Refining an antibody Fv against a bacterial endonuclease

The starting design is an antibody Fv that sits across a strand of a bacterial endonuclease and the helices and loops around it. All structures and binding effects described here are computed estimates, and none has been tested in an experiment.

Target sequence: MPFHVYILRSESTNRFYIGQTQDLEERLVYHNANYSKSLRNRGPWHLVYKQGYSTRVEAVRRERQIKSWKDRDMIERLVRASR

Starting design: VH: QVQLQQSGAELVKPGASVKLSCKASGYTLTSNLMYWVKQRPGQGLEWIGEINPGSGRTNFNEKFKSKATLTVDKSSSTAYMQLSSLTSEDSAVYYCTRINAFDYWGQGTLVTVSA VL: DIQMTQSPASLSVSVGETVTITCRASENIYGSLAWYQQKQGKSPQLLVYAAKYLADGVPSRFSGSGSGTQYSLKINSLQSEDFGSYYCQHSYLSKYTFGGGTKLEIK

Co-folded model of the target and the binder:
């Protein structure tokens, strides 16, 4: 399953970031690369959820669904349930 | 400046319980998860569990689910870990920490379980 | 659960040498790995996060590398203050497992 929906949690802000990708390791590296150099630096980021999909369309659809919740408690429940 | 100040050493008997404290200062306790780590003498580190101080939700290493209870008192900015039914296997230094790149560790609390 | 196999368990080396410590995860952890240093009688201190980024204040003689299941910490030109214990730790999917540790001793 080459496409992933993922959720990162910021150590510095305790906020979530939701995304989708074909290269999860590259994305984790990307999000952490600017930790100390940005006014909006919210790192370090931890990978707390992932889900694989056969197609990008499925991954994008799931990403949008999770973002539409706009509800930290629902995201926390998803993350906890996937452990 | 961020500090995690842990309670003093404990000498306890087998079968008893002990409650360890970790007082946070220099940041808002509810802004980060709090983690607890065990280190037996001359051995490595073991993650015990975590607590979200805002919600009170916990997550445990399965090995410690029946051993440890995590709580928070927001008004005193203090996290607590209670260890129950103590045995010699529980003799260790216990750390509280905010792990990863904002890495702050308490100084550790030594617990000695002795008949 | 993910097992973390750290090697070597101990290492006896001289000041000025280059040291490599390795950590193998039982499955892909996507770079969700940190390295800690613990000096005798002290709390652990973060060296590396996200496999390769140095924590603030860590000297550039330390470097982290690796991907997938294989990760390394390298110490170039070892200094006397570098002796102590080293631990890898994954944070993959909100689980936190430490490696068994590497004791770095002066020869």
């Amino acid at each position: 399953m080459p496409f992933h929906v993922y959720i990162l949690r910021s150590e510095s802000t305790n906020r979530f970031y939701i995304g989708q990708t074909q290269d999860l390791e590259e994305r984790l590296v990307y999000h952490n690369a600017n930790y100390s150099k940005s006014l909006r630096n919210r790192g370090p980021w931890h990978l707390v959820y992932k889900q694989g999909y056969s197609t990008r369309v499925e991954a994008v659809r799931r990403e949008r669904q999770i973002k539409s919740w706009k509800d930290r408690d629902m995201i926390e429940r998803l993350v906890r349930a996937s452990r | 400046q961020v500090q995690l100040q842990q309670s003093g050493a404990e000498l306890v008997k087998p079968g008893a319980s002990v409650k360890l404290s970790c007082k946070a200062s220099g940041y808002t306790l509810t802004s980060n998860l709090m983690y607890w780590v065990k280190q037996r003498p001359g051995q490595g580190l073991e993650w015990i569990g975590e607590i979200n101080p805002g919600s009170g939700r916990t997550n445990f290493n399965e090995k410690f689910k029946s051993k440890a209870t995590l709580t928070v008192d927001k008004s005193s900015s203090t996290a607590y870990m209670q260890l129950s039914s103590l045995t010699s296997e529980d003799s260790a230094v216990y750390y509280c920490t905010r792990i990863n790149a904002f890495d702050y560790w308490g100084q550790g609390t030594l617990v000695t379980v002795s008949a | 659960d993910i097992q973390m196999t750290q090697s070597p368990a101990s290492l006896s080396v001289s000041v000025g040498e280059t040291v490599t410590i390795t950590c193998r995860a039982s499955e892909n952890i996507y770079g969700s790995l940190a390295w800690y240093q613990q000096k005798q009688g002290k709390s652990p201190q973060l060296l590396v996060y996200a496999a390769k980024y140095l924590a603030d204040g860590v000297p550039s003689r330390f470097s982290g590398s690796g991907s997938g299941t294989q990760y390394s910490l390298k110490i170039n030109s070892l200094q006397s203050e570098d002796f102590g214990s080293y631990y890898c730790q994954h944070s993959y999917l909100s689980k936190y497992t430490f490696g068994g540790g590497t004791k770095l001793e002066i020869k």

Residues are numbered sequentially along each chain, not by an antibody scheme. The light-chain CDR3 lies against the target strand from His46 to Lys50, while light-chain CDR1 and CDR2 cover the target helix from Leu24 to Ala33. The heavy-chain loops reach target Arg9 and the loop after it, along with target Asp73, Glu76 and Arg83. Each mutant is built from, and compared with, the best design so far, called the incumbent.

The first swap is heavy-chain N59D in CDR2, where the asparagine rests against target Arg83 and hydrogen-bonds to it. The N59D mutant is predicted to bind the target about as well, so the starting design stays. Despite its opposite charge, the aspartate only grazes Arg83, which forms a salt bridge with heavy-chain Glu50 instead. Heavy-chain Arg57 meanwhile loses its bridge to target Glu76, so gains and losses may cancel.

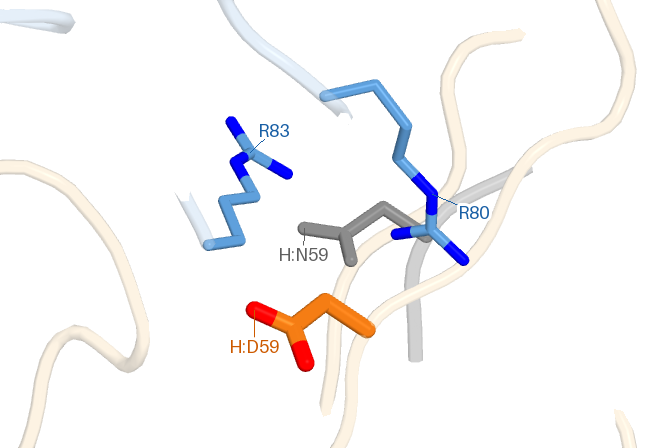
Heavy-chain N59D near target Arg80 and Arg83, with the old side chain gray, the new one orange and target residues blue. These views use one predicted model apiece and draw its polar contacts as dashes; the description keeps to bonds found in a majority of the models.

Heavy-chain S31Q lengthens a CDR1 serine that just brushes target Thr13 and Asn14. With S31Q in place, predicted binding stays level, and the swap is not kept. Glutamine engages those residues no more than serine does, which suggests a position on the fringe of the interface.

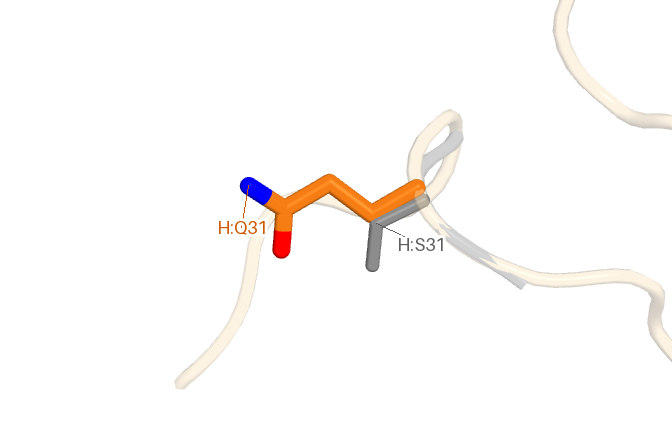
Heavy-chain S31Q, with no target residue near enough to be drawn.

Light-chain Y53F removes the hydroxyl from a CDR2 tyrosine that hydrogen-bonds to the backbone of target Val29 and lies against Asn32 and Ala33. Compared with the incumbent, Y53F produces tighter predicted binding, and this mutant takes over. The phenylalanine ring rests on all three target residues, and heavy-chain Asn32 gains a hydrogen bond to the backbone of target Ser12. Burying a hydroxyl means stripping water from it, so a plain ring may suit this partly nonpolar helix face better.

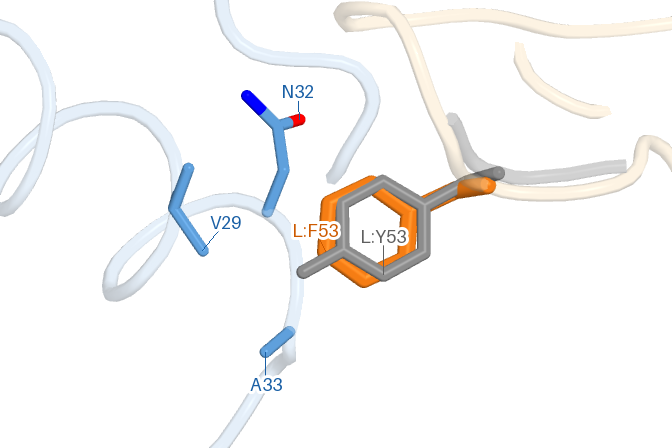
Light-chain Y53F against target Val29, Asn32 and Ala33.

N100Y/L93W changes both CDR3 loops. Heavy-chain Asn100 touches target Glu11 and Ser12, while light-chain Leu93 shares a backbone hydrogen bond with target Leu47 and lies along Leu47, Val48 and Tyr49. If you make N100Y/L93W, predicted binding goes down sharply, and the incumbent stays. The mutant cannot be placed reliably on the target. The larger rings may crowd the interface, but neither swap can be blamed alone.

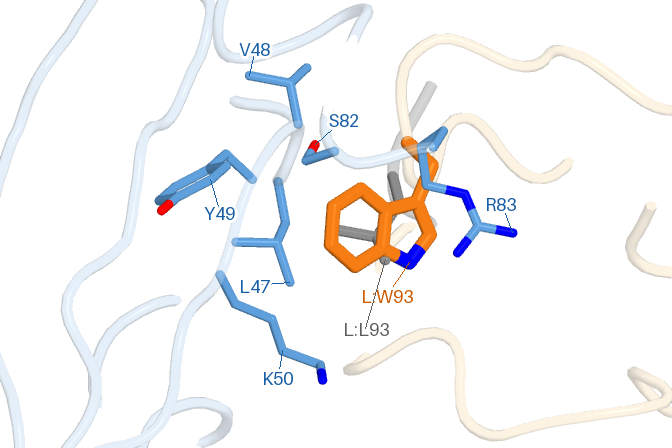
Light-chain L93W beside target Leu47 to Lys50, Ser82 and Arg83.

Light-chain Y30F/Y92L alters two tyrosines: Tyr30 in CDR1 meets target Leu24, Glu25 and Lys50, and Tyr92 in CDR3 meets target Leu47 and Lys50. The Y30F/Y92L mutant is predicted to bind far worse and is dropped. No dependable pose emerges, so it is unclear whether the missing hydroxyl, the missing ring or both matter.

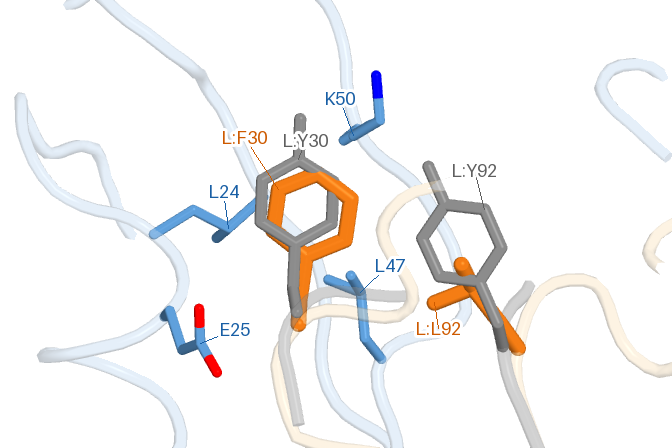
Light-chain Y30F/Y92L, overlaid on the incumbent's pose, with target Leu24, Glu25, Leu47 and Lys50.

Light-chain L93F puts a ring in place of the leucine lying along target Leu47 to Tyr49. With L93F in place, modeled binding falls, so leucine stays. Phenylalanine keeps the backbone bond and also reaches target Lys50, but heavy-chain Tyr35 loses a hydrogen bond to target Glu11. The extra bulk may disturb the fit even as it adds contact.

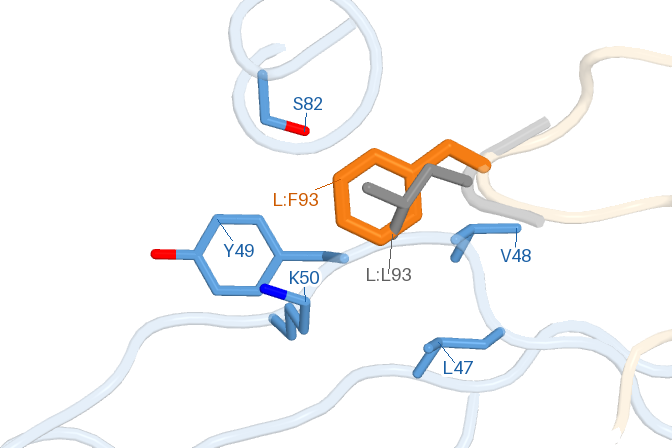
Light-chain L93F with target Leu47 to Lys50 and Ser82.

Light-chain S32G removes a CDR1 side chain that only skims target Leu28 and Leu47. Set against the incumbent, S32G produces much looser predicted binding and is discarded. Its placement is uncertain, and the serine's faint contacts do not explain so large a loss. One possibility is that glycine makes the loop too flexible.

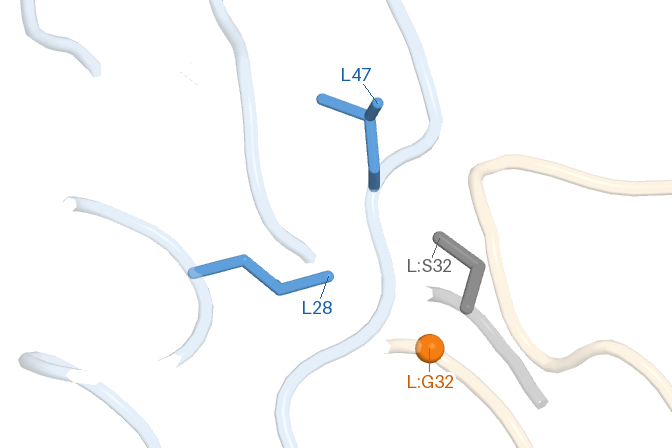
Light-chain S32G, overlaid on the incumbent's pose, near target Leu28 and Leu47.

Light-chain S32F replaces that same serine, at the edge of target Leu28 and Leu47, with a large ring. If you make S32F, expected binding goes down steeply, and serine stays. The ring presses on target Leu28, Trp45, His46 and Leu47, but light-chain Tyr30 lets go of target Lys50, and light-chain Tyr49 of target Asn32. Serine may be small enough to fit here while still restraining the loop.

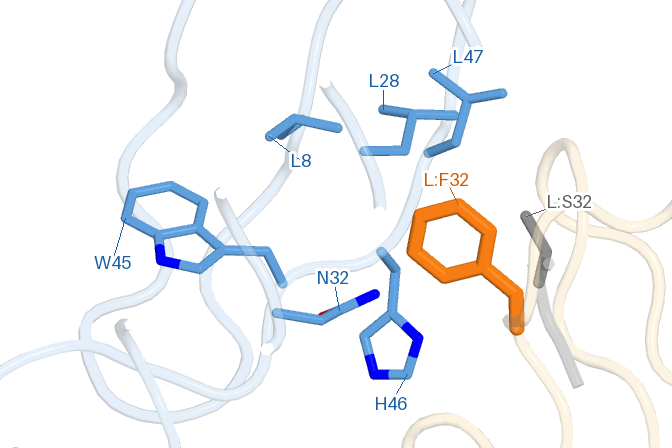
Light-chain S32F among target Leu28, Asn32, Trp45, His46 and Leu47.

Light-chain L93R brings a positive charge to the leucine's place along target Leu47, Val48 and Tyr49. The L93R mutant is predicted to bind much worse and is set aside. It has no trustworthy pose, but a long, charged side chain plausibly suits this nonpolar stretch poorly, especially with target Lys50 nearby.

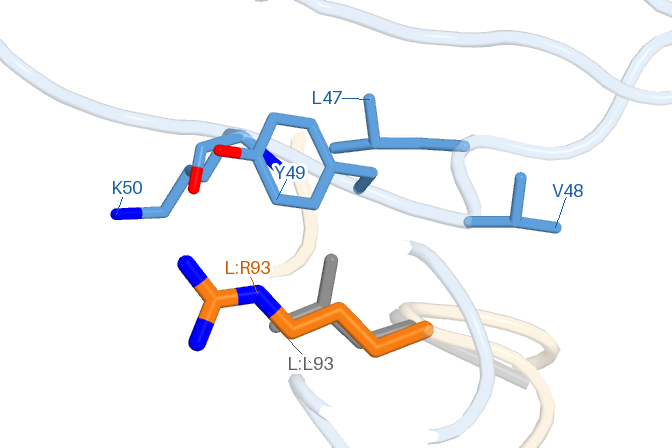
Light-chain L93R, overlaid on the incumbent's pose, beside target Leu47 to Lys50.

Light-chain F53Y/S91K restores tyrosine where Phe53 covers target Val29, Asn32 and Ala33, and replaces a CDR3 serine that hydrogen-bonds to target His46. With F53Y/S91K in place, computed binding falls, and the incumbent holds. The lysine trades that hydrogen bond for a salt bridge to target Glu11, while the tyrosine loses contact with target Val29. Undoing Y53F probably contributes, which leaves the lysine's own effect unknown.

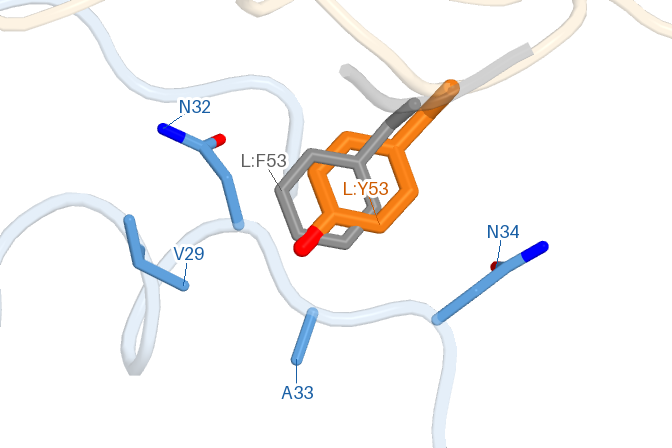
Light-chain F53Y with target Val29, Asn32, Ala33 and Asn34.

Light-chain G31A adds a methyl group to a CDR1 glycine whose backbone hydrogen-bonds to target Glu25. Relative to the incumbent, G31A produces tighter predicted binding, and it is carried forward with Y53F. The alanine leans on Glu25 in place of the hydrogen bond. It may fill a small gap, or steady the loop by limiting backbone freedom.

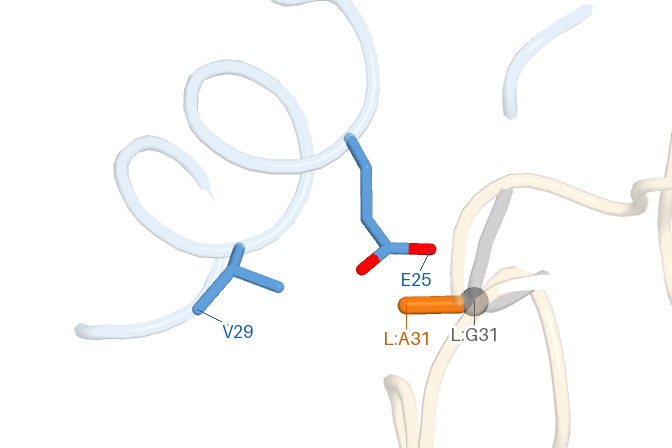
Light-chain G31A next to target Glu25 and Val29.

Light-chain K52I exchanges a CDR2 lysine that has only marginal contact with target Val29. If you make K52I, predicted binding goes down, so lysine stays. Isoleucine touches Val29 just as faintly, and the contacts offer no clear reason for the decline.

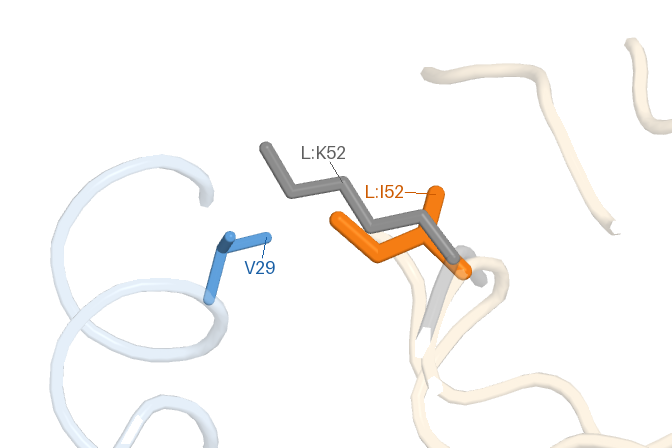
Light-chain K52I near target Val29.

Light-chain L93F is now made with light-chain Ala31 present, again replacing the leucine on target Leu47 to Tyr49. This L93F mutant is predicted to bind far worse and is rejected. As before, the ring keeps the backbone bond and extends to target Lys50. The contacts do not account for the larger penalty, but a loss in both backgrounds suggests that leucine's shape matters.

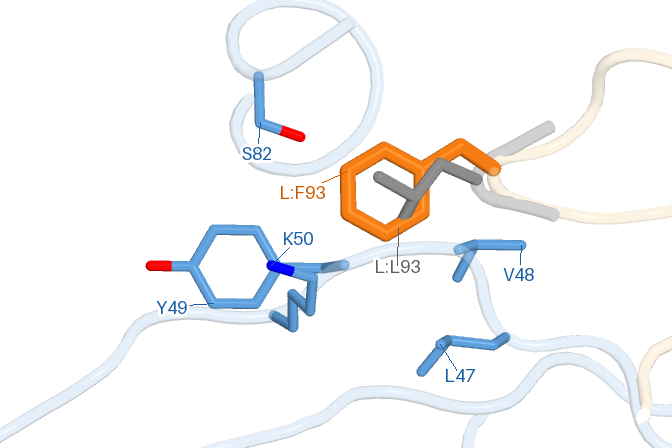
Light-chain L93F alongside target Leu47 to Lys50 and Ser82.

Heavy-chain I99M replaces a CDR3 isoleucine that scarcely reaches target Glu11. With I99M in place, modeled binding stays level, and the incumbent is unchanged. Its loop neighbors pick up contacts with target Glu11, Ser12 and His46, but the methionine itself remains peripheral, which may be why the swap matters little.

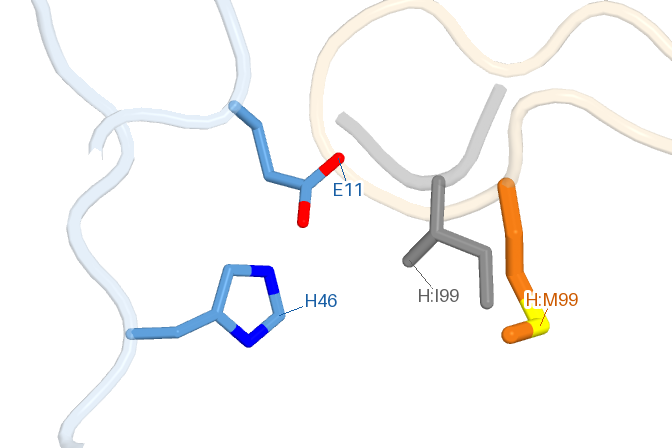
Heavy-chain I99M near target Glu11 and His46.

R57N/Y30R changes heavy-chain Arg57, which forms salt bridges from CDR2 to target Asp73 and Glu76, and light-chain Tyr30, which lies on target Leu24, Glu25 and Lys50. Compared with the incumbent, the pair produces far looser predicted binding and is dropped. The mutant finds no reliable position. Losing the charge pairing, the aromatic contact or both could be responsible.

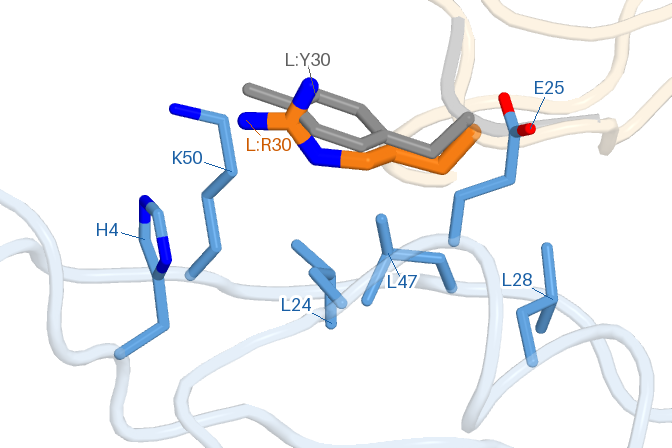
Light-chain Y30R, overlaid on the incumbent's pose, with target Leu24, Glu25, Leu28, Leu47 and Lys50.

Heavy-chain L33Y/N100G enlarges a CDR1 leucine that touches target Arg9 and removes a CDR3 side chain that touches target Glu11. If you make L33Y/N100G, predicted binding goes up, and both swaps join the incumbent. The tyrosine spans target Arg9 and Asn14, the glycine sits lightly by target Glu11, Ser12, Gly43 and Pro44, and heavy-chain Glu50 gains a salt bridge to Arg9. Aromatic rings pair well with arginine's flat charged group, and glycine may give room to settle, but the credit cannot be divided.

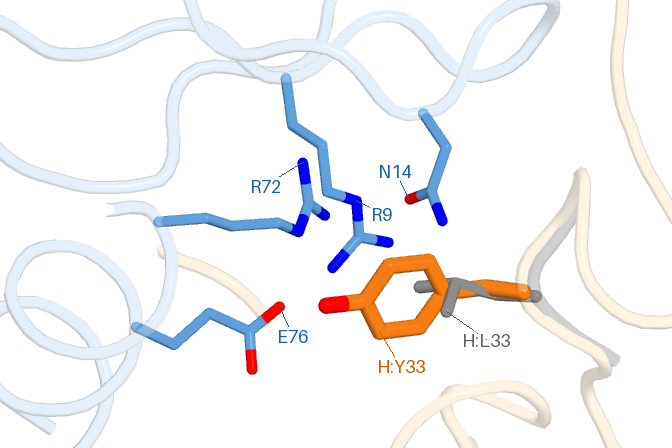
Heavy-chain L33Y with target Arg9, Asn14, Arg72 and Glu76.

R57D/L93V reverses the charge of heavy-chain Arg57, the partner of target Asp73 and Glu76, and shortens light-chain Leu93, which now covers target Leu47 to Lys50. The R57D/L93V mutant is predicted to bind far worse, so the incumbent stands. The aspartate pairs with target Arg80 and Arg83 instead, and heavy-chain Glu50 loses its bridge to target Arg9. Valine keeps the backbone bond but gives up the side-chain contacts. The new salt bridges apparently fail to offset these losses, though either swap could dominate.

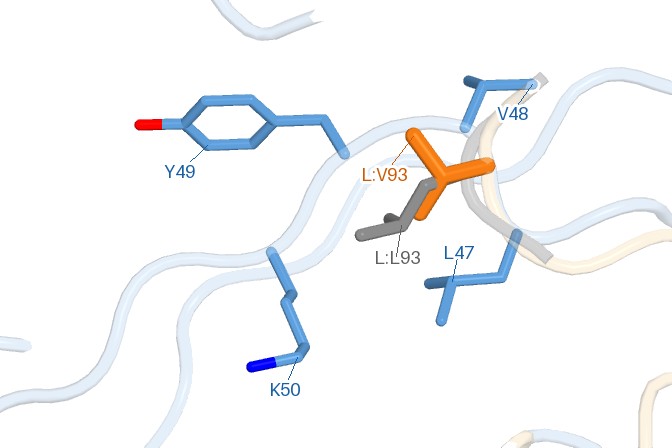
Light-chain L93V beside target Leu47, Val48, Tyr49 and Lys50.

The best design overall combines light-chain G31A/Y53F with heavy-chain L33Y/N100G. It is predicted to bind far better than the starting design, and its interface is modeled with confidence.

Final design: VH: QVQLQQSGAELVKPGASVKLSCKASGYTLTSNYMYWVKQRPGQGLEWIGEINPGSGRTNFNEKFKSKATLTVDKSSSTAYMQLSSLTSEDSAVYYCTRIGAFDYWGQGTLVTVSA VL: DIQMTQSPASLSVSVGETVTITCRASENIYASLAWYQQKQGKSPQLLVYAAKFLADGVPSRFSGSGSGTQYSLKINSLQSEDFGSYYCQHSYLSKYTFGGGTKLEIK

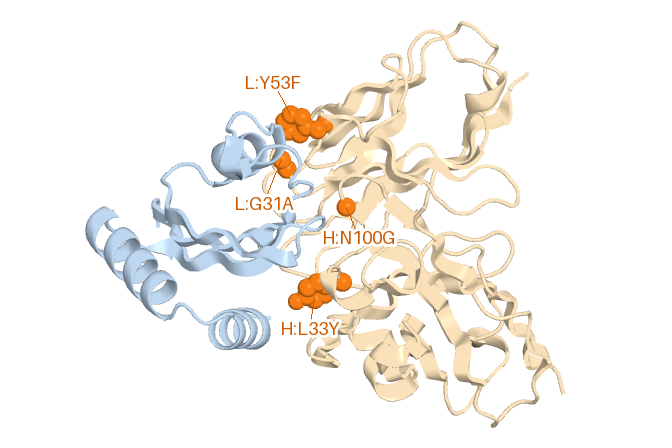
The final complex, with the target pale blue, the binder pale orange and side chains that differ from the start as orange spheres.

Against this target, the predictions favor a close fit along the strand from Leu47 to Lys50. Light-chain Leu93 supplies a backbone hydrogen bond and a medium-sized nonpolar side chain there, supported by light-chain Tyr30 and Tyr92, which are changed only in double mutants. On the target helix, they favor phenylalanine at light-chain 53, alanine at light-chain 31 and serine at light-chain 32. On the heavy-chain side, they favor Tyr33 together with Gly100, in a design where Glu50 pairs with target Arg9 and Arg57 with target Asp73 and Glu76.

The predictions argue against rings or arginine at light-chain 93, glycine or bulk at light-chain 32, and isoleucine at light-chain 52, and they show little return from the swaps at heavy-chain 31, 59 and 99. An added contact or salt bridge is no guarantee of better predicted binding, so weigh each one against what the rest of the interface gives up.